Designing a nanobody against a YCII-related domain-containing protein

The target is a YCII-related domain-containing protein from Ignavibacteriota, possibly a single domain of it: MHFIIIARDFKDEKALERRMAARTEHLKNADKLREEGKLVYAAALLNEEGKMAGSIMAVNFDSEAELNETWIKNEPYVLGKVWETVEINKAAPAPVTQDRK

The starting nanobody, numbered sequentially along its chain like the target, is: QVQLQESGGGLVQAGGSLRLSCAASGSIKNILAMGWYRQAPGKQRELVAHSAKDKPPEYADSVKGRFTISRDNAKNTVYLQMNSLKPEDTAVYYCNAFVSSDSSRWRTYWGQGTQVTVSS

Predicted complex (target, then binder):
Amino acid sequence: MHFIIIARDFKDEKALERRMAARTEHLKNADKLREEGKLVYAAALLNEEGKMAGSIMAVNFDSEAELNETWIKNEPYVLGKVWETVEINKAAPAPVTQDRK
Amino acid sequence: QVQLQESGGGLVQAGGSLRLSCAASGSIKNILAMGWYRQAPGKQRELVAHSAKDKPPEYADSVKGRFTISRDNAKNTVYLQMNSLKPEDTAVYYCNAFVSSDSSRWRTYWGQGTQVTVSS
């Protein structure tokens, strides 16, 4: 099952600092998801100043319950007070955007 | 549909203590984190203390060693024990909670705030 995750960061003065502090663990977790075939695409969302202020992630999980239990509840950006909101959208990827093998 | 209610604010002399409480109610499936922010007049809202499930608490440098966050998960309640208060701790204190009311959406809900005033 494909999902698109849209997350928005907190907007307080220290929010970006917290993102940078959690980023190493976030990227390690993303690498693990990638190795398991669960991560399709990830990008930081930038604000008008070009600074990181959110995330978009396209992922594969067997269910929304698995996504929440095995990923979101342990996500460094969630536990580190980086993401203020997370929306989980079921998605049907277009054929043109899928990896070629 | 999630409500957070702070209590325990007030006026206190420098060096004194206060304990803030914040209870979450409404349509709650999960709470992964609760925390405290504060906003002094003319300043931006800042994170004071953060409690996430299965993680040690985190604090702003300005309050480390003086403030302690704790949770009562059975009551969906977070506390902030504030000791050795200073005039610069004067602010409106807001609690928040990172909550799921369904499996598709996580949101941070905010309380209305409680005033803490520390006189010299």

All structures and binding effects here are computed estimates that still await experimental testing.

1. Problem: Can the N96R variant out-bind the starting design? Solution: No, it is predicted to fall far short. N96, in the binder's CDR3, hydrogen-bonds to target K81, whereas the arginine variant yields no reliable model of the complex. A long, positive side chain beside a lysine plausibly brings crowding and repulsion. The starting design remains the current lead.

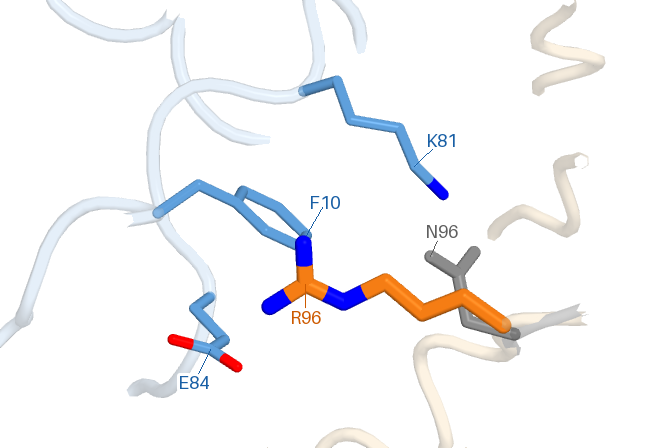
N96R laid onto the earlier design's pose near target F10, K81 and E84, with the old side chain gray, the new one orange and target residues blue. Here and below, any dashes link polar atoms that lie close in one sampled model; the description keeps to bonds found in a majority of the models.

2. Problem: Does the S100L/R105T variant retain less affinity than the current lead? Solution: No, it is predicted to hold more. In CDR3, T105 rests against target E87, which the arginine only brushed, and L100 grazes target N68, where serine made no lasting contact. Threonine may suit this spot because it favors an extended backbone alongside the target's strand, though neither swap is tested alone. Both are carried forward.

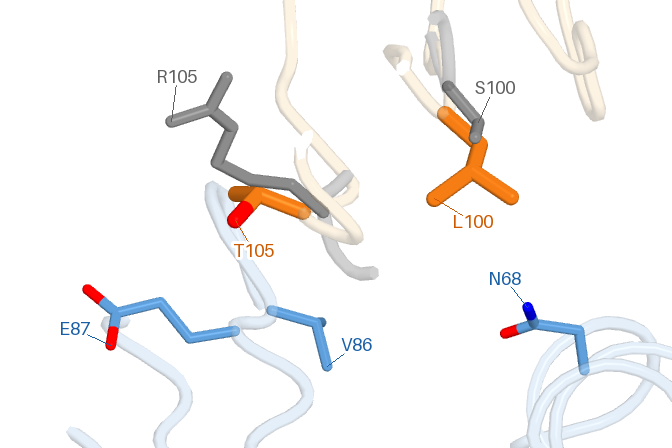
S100L/R105T with target N68, V86 and E87.

3. Problem: If the K29R/N30D/K55H variant were made, would it lose grip on the target? Solution: No, its predicted grip tightens. In CDR1, R29 preserves the lysine's salt bridge to target E64, while position 30 has no persistent partner before or after. In CDR2, H55 keeps the contact with target L79 and adds a hydrogen bond to target N74. That bond may help, but the credit belongs to the set, which becomes the current lead.

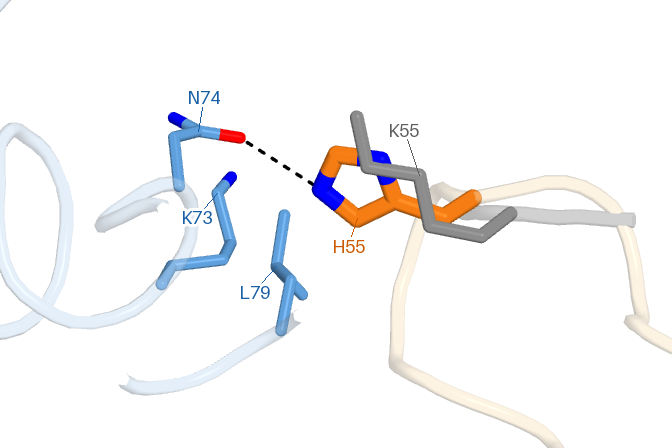
K55H with target K73, N74 and L79.

4. Problem: Would the L32F variant be expected to bind less well than the current lead? Solution: No, better binding is predicted. Leucine at this CDR1 position leans only on target K73, while phenylalanine also reaches target V78 and L79. The broad ring probably covers more of this greasy helical patch. Binder H55 also gains a hydrogen bond to the target's K73 backbone. The swap is kept.

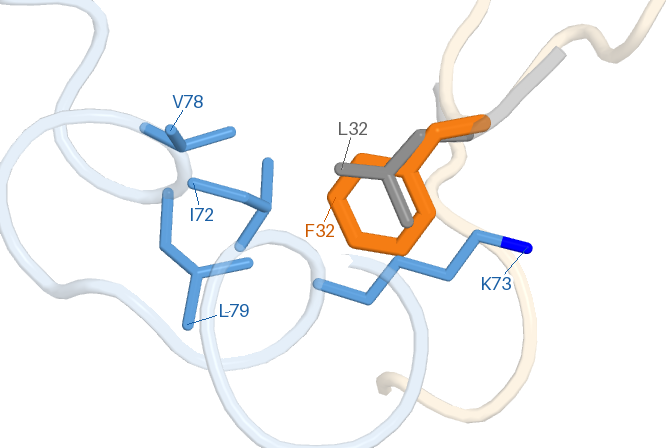
L32F with target I72, K73, V78 and L79.

5. Problem: Relative to the current lead, is the F32L/S104G variant a tighter or a looser binder? Solution: Much looser, by prediction. Restoring leucine gives up target V78 and L79, undoing the previous round. In CDR3, S104 hydrogen-bonds to target E64 and pairs backbones with target I88, but glycine merely skims them. Losing the hydroxyl and adding flexibility may compound the damage. Neither swap is kept.

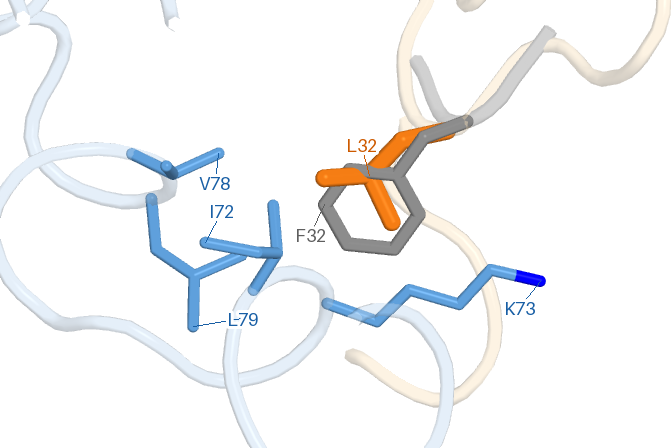
F32L with target I72, K73, V78 and L79.

6. Problem: What happens to affinity when F32H/F98N/L100V is introduced? Solution: Predicted affinity falls sharply. In the current lead, F32 and CDR3's F98 both lie against target V78, while L100 is peripheral. The variant cannot be placed on the target with confidence, so its contacts are unknown. Making both phenylalanine positions polar is a plausible cause, and the current lead stands.

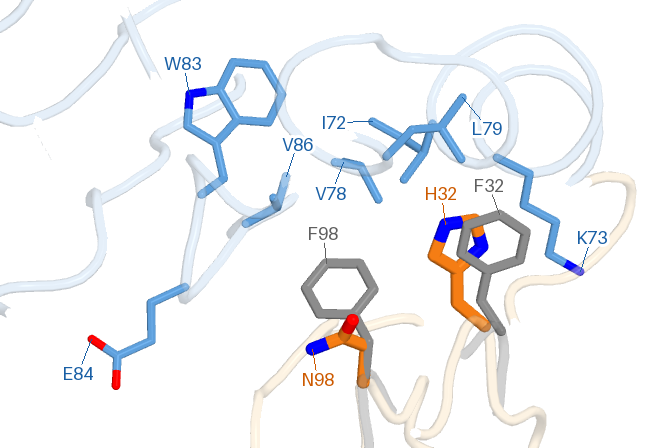
F32H and F98N laid onto the earlier design's pose, with target I72, K73, V78, L79, W83, E84 and V86.

7. Problem: Can the F32Y/R107K/T108I variant out-bind the current lead? Solution: No, the prediction puts it far behind. Y32 keeps the ring's packing and hydrogen-bonds to the target's K73 backbone, while binder H55 loses its bond there. In CDR3, K107 touches target T85 as arginine did. I108 preserves backbone pairing with target E84 but lacks threonine's additional hydrogen bond to that backbone. Binder K53 also nears the like-charged target K73. Any of these differences may contribute, and the set is dropped.

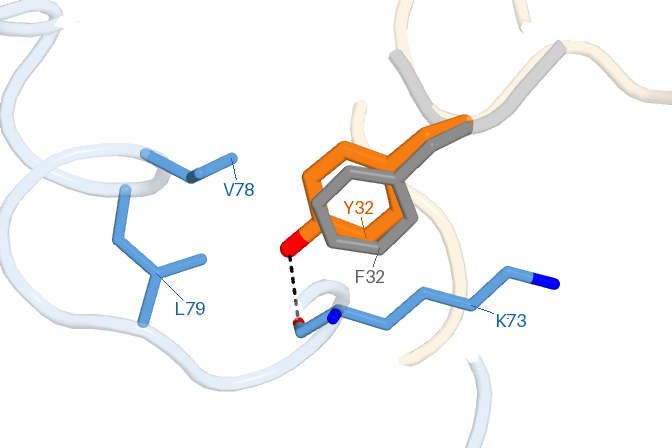
F32Y with target K73, V78 and L79.

8. Problem: Does the R29E/F32G/F98L variant retain less affinity than the current lead? Solution: Yes, far less is predicted. Reversing the charge at binder position 29 removes the salt bridge to target E64. G32, with no side chain, hardly reaches target K73 and leaves V78 and L79 behind. L98 still meets target V78, so the clearest losses are in CDR1, although the effects cannot be separated. The variant is set aside.

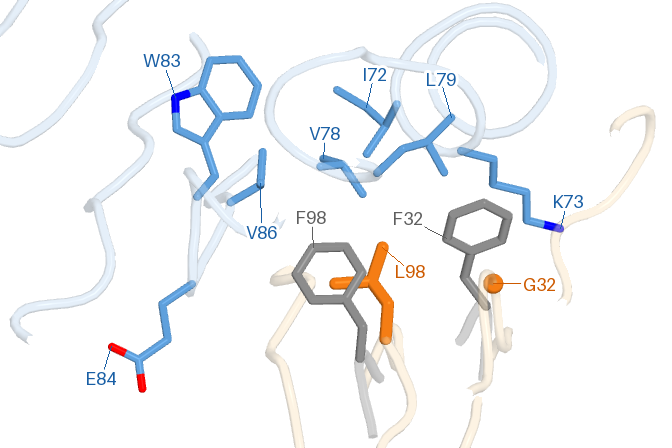
F32G and F98L with target I72, K73, V78, L79, W83, E84 and V86.

9. Problem: If the T105Y/W106F variant were made, would it lose grip? Solution: Yes, its modelled grip loosens greatly. CDR3's W106 hydrogen-bonds to target N68 and nestles against N68, I72, K73 and V86. Phenylalanine, lacking the indole NH, loses that bond and trades target K73 for I88. Y105 adds contact with target T85, but this apparently does not compensate. The current lead is unchanged.

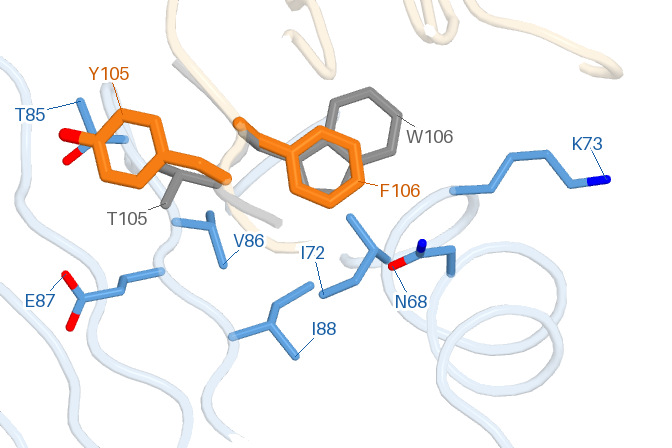
T105Y/W106F with target N68, I72, K73, T85, V86, E87 and I88.

10. Problem: Would the F98S variant be expected to bind less well than the current lead? Solution: Yes, much weaker binding is predicted. The binder's phenylalanine covers target V78, whereas serine finds no stable partner. This lone swap shows that position 98 matters, probably because a small polar group leaves hydrophobic surface unfilled. F98 stays.

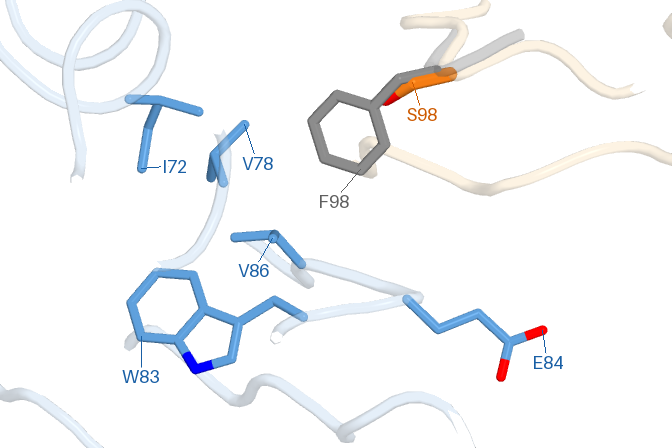
F98S with target I72, V78, W83, E84 and V86.

11. Problem: Is the H50K/S104H variant a tighter or a looser binder than the current lead? Solution: Looser, according to the prediction. H104 preserves serine's bonds to target E64 and I88. In CDR2, K50 exchanges histidine's packing on target K81 for a hydrogen bond to the target's L79 backbone, and binder L47 and E58 also lose hold of K81. An added positive charge may unsettle that lysine's surroundings. The pair is not adopted.

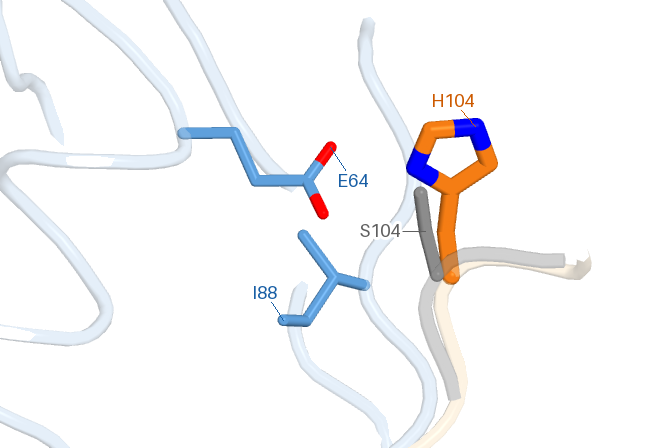
S104H with target E64 and I88.

12. Problem: What happens to affinity when D30W/R107H is introduced? Solution: Computed affinity drops steeply. Although it had no firm partner in round 3, D30 forms a salt bridge to target K73 in the current lead, while lying near the like-charged target E69. Tryptophan instead lies against target N68 and E69, and binder W106 loses touch with K73. H107 still meets target T85. Disturbance around K73 may be responsible, even though binder D54 picks up a salt bridge to it. Both swaps are discarded.

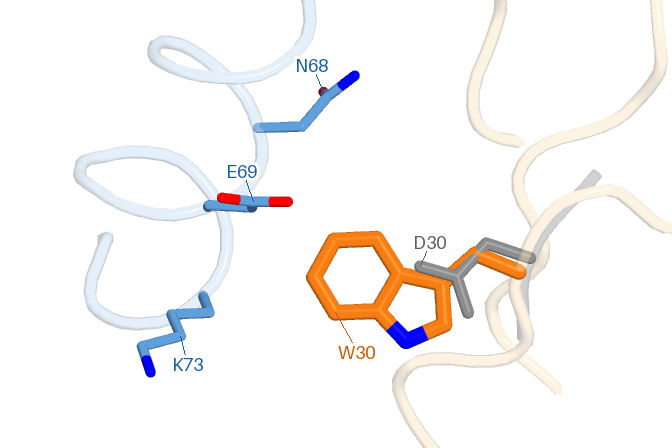
D30W with target N68, E69 and K73.

13. Problem: Can the F32N variant out-bind the current lead? Solution: No, it is predicted to trail by a wide margin. Asparagine touches target K73 but not V78 or L79, and binder H55 loses its bond to the K73 backbone. A short amide seems a poor cover for this nonpolar patch. F32 stays.

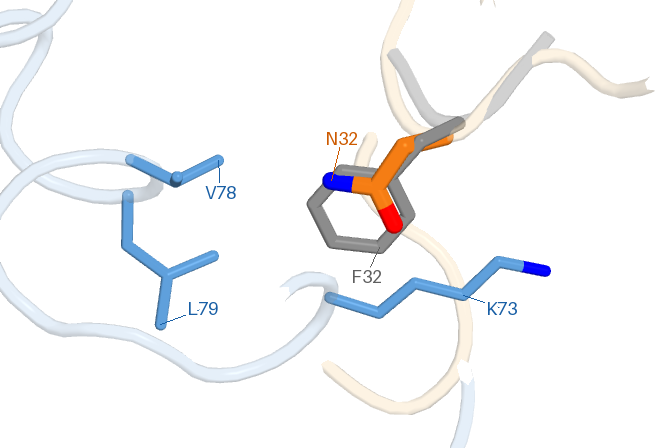
F32N with target K73, V78 and L79.

14. Problem: Does the H55I/F98H/T105I variant retain less affinity than the current lead? Solution: Yes, it is expected to retain far less. No dependable bound arrangement emerges, so only the old contacts offer clues. Isoleucine cannot supply H55's hydrogen bond to the target's K73 backbone, H98 is more polar than the ring that covers target V78, and I105 alters the residue beside target E87. Round 10 makes position 98 a suspect without proving it. The current lead holds.

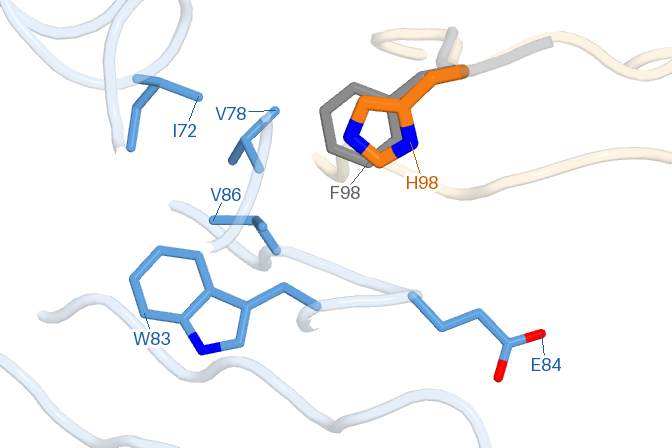
F98H with target I72, V78, W83, E84 and V86.

15. Problem: If the F32E variant were made, would it lose grip? Solution: Yes, its predicted grip loosens considerably. Glutamate might seem a natural partner for target K73, yet it only rests against that residue, without a salt bridge, and abandons target V78 and L79. The site appears to reward nonpolar coverage over opposite charge. The swap is rejected.

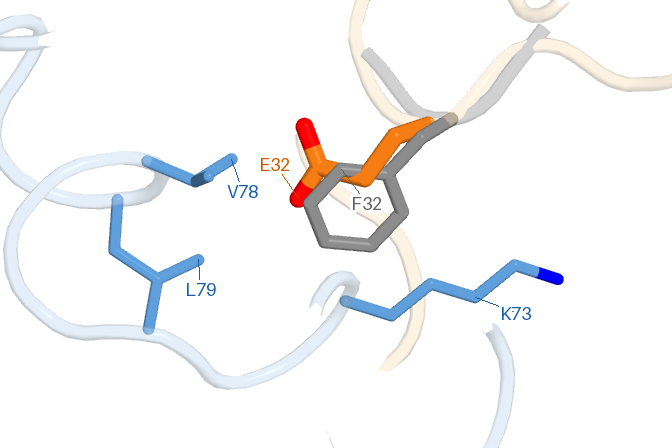
F32E with target K73, V78 and L79.

16. Problem: Would the R29T/F32I/L100I variant be expected to bind less well than the current lead? Solution: Yes, far weaker binding is predicted. T29 forfeits the salt bridge to target E64. I32 retains target K73 and V78 and gains I72, but misses L79, while I100 stays marginal. Greasiness alone may not replace the flat ring, though the lost salt bridge clouds that inference. None of the swaps is kept.

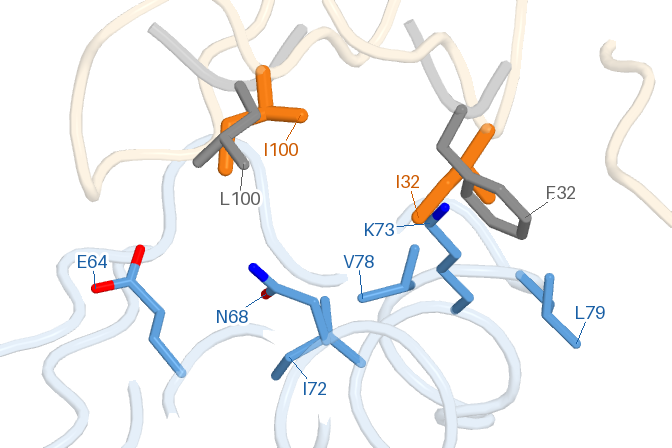
F32I and L100I with target E64, N68, I72, K73, V78 and L79.

17. Problem: Is the F32L/E58R variant a tighter or a looser binder than the current lead? Solution: It is predicted to be far looser. Leucine again falls short of target V78 and L79. In CDR2, R58 replaces glutamate's salt bridge to target K81 with a hydrogen bond to the target's L79 backbone. As in rounds 1 and 11, added positive charge near K81 accompanies a setback. The current lead stays.

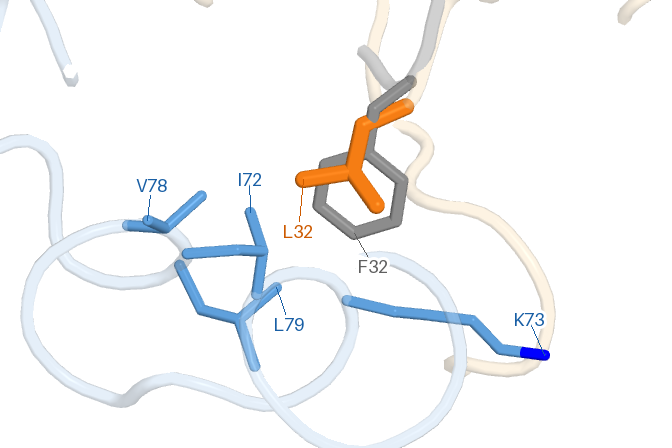
F32L with target I72, K73, V78 and L79.

The best design overall comes from round 4, carries K29R/N30D/L32F/K55H/S100L/R105T, and is predicted to bind far better than the starting nanobody: QVQLQESGGGLVQAGGSLRLSCAASGSIRDIFAMGWYRQAPGKQRELVAHSAKDHPPEYADSVKGRFTISRDNAKNTVYLQMNSLKPEDTAVYYCNAFVLSDSSTWRTYWGQGTQVTVSS

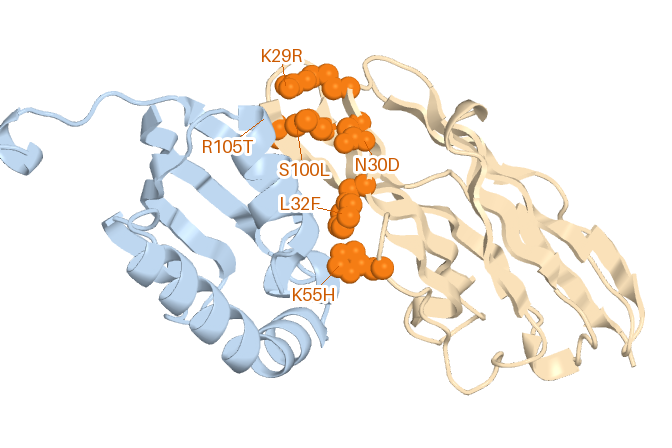
The whole final complex, with the target pale blue, the binder pale orange and side chains that differ from the start as orange spheres.

What does this target want from a binder? The predictions favor phenylalanine at binder positions 32 and 98, covering target V78 and, from position 32, K73 and L79 too. Single swaps support these choices most directly: leucine, asparagine and glutamate all do worse at 32, as does serine at 98.

On the less certain evidence of combined swaps, the predictions also favor a CDR3 that pairs backbones with the target's E84 to I88 strand through S104, W106 and T108. These side chains add hydrogen bonds of their own, to target E64, N68 and the E84 backbone respectively, and the tryptophan supplies broad packing. Around this core, the favored design sets binder R29 against target E64, D30 against K73 and E58 against K81, with binder H55 bonding to the K73 backbone.

The predictions argue against shrinking the aromatic side chains or making them polar, giving up those salt bridges, and adding positive charge near target K81 at binder positions 50, 58 or 96.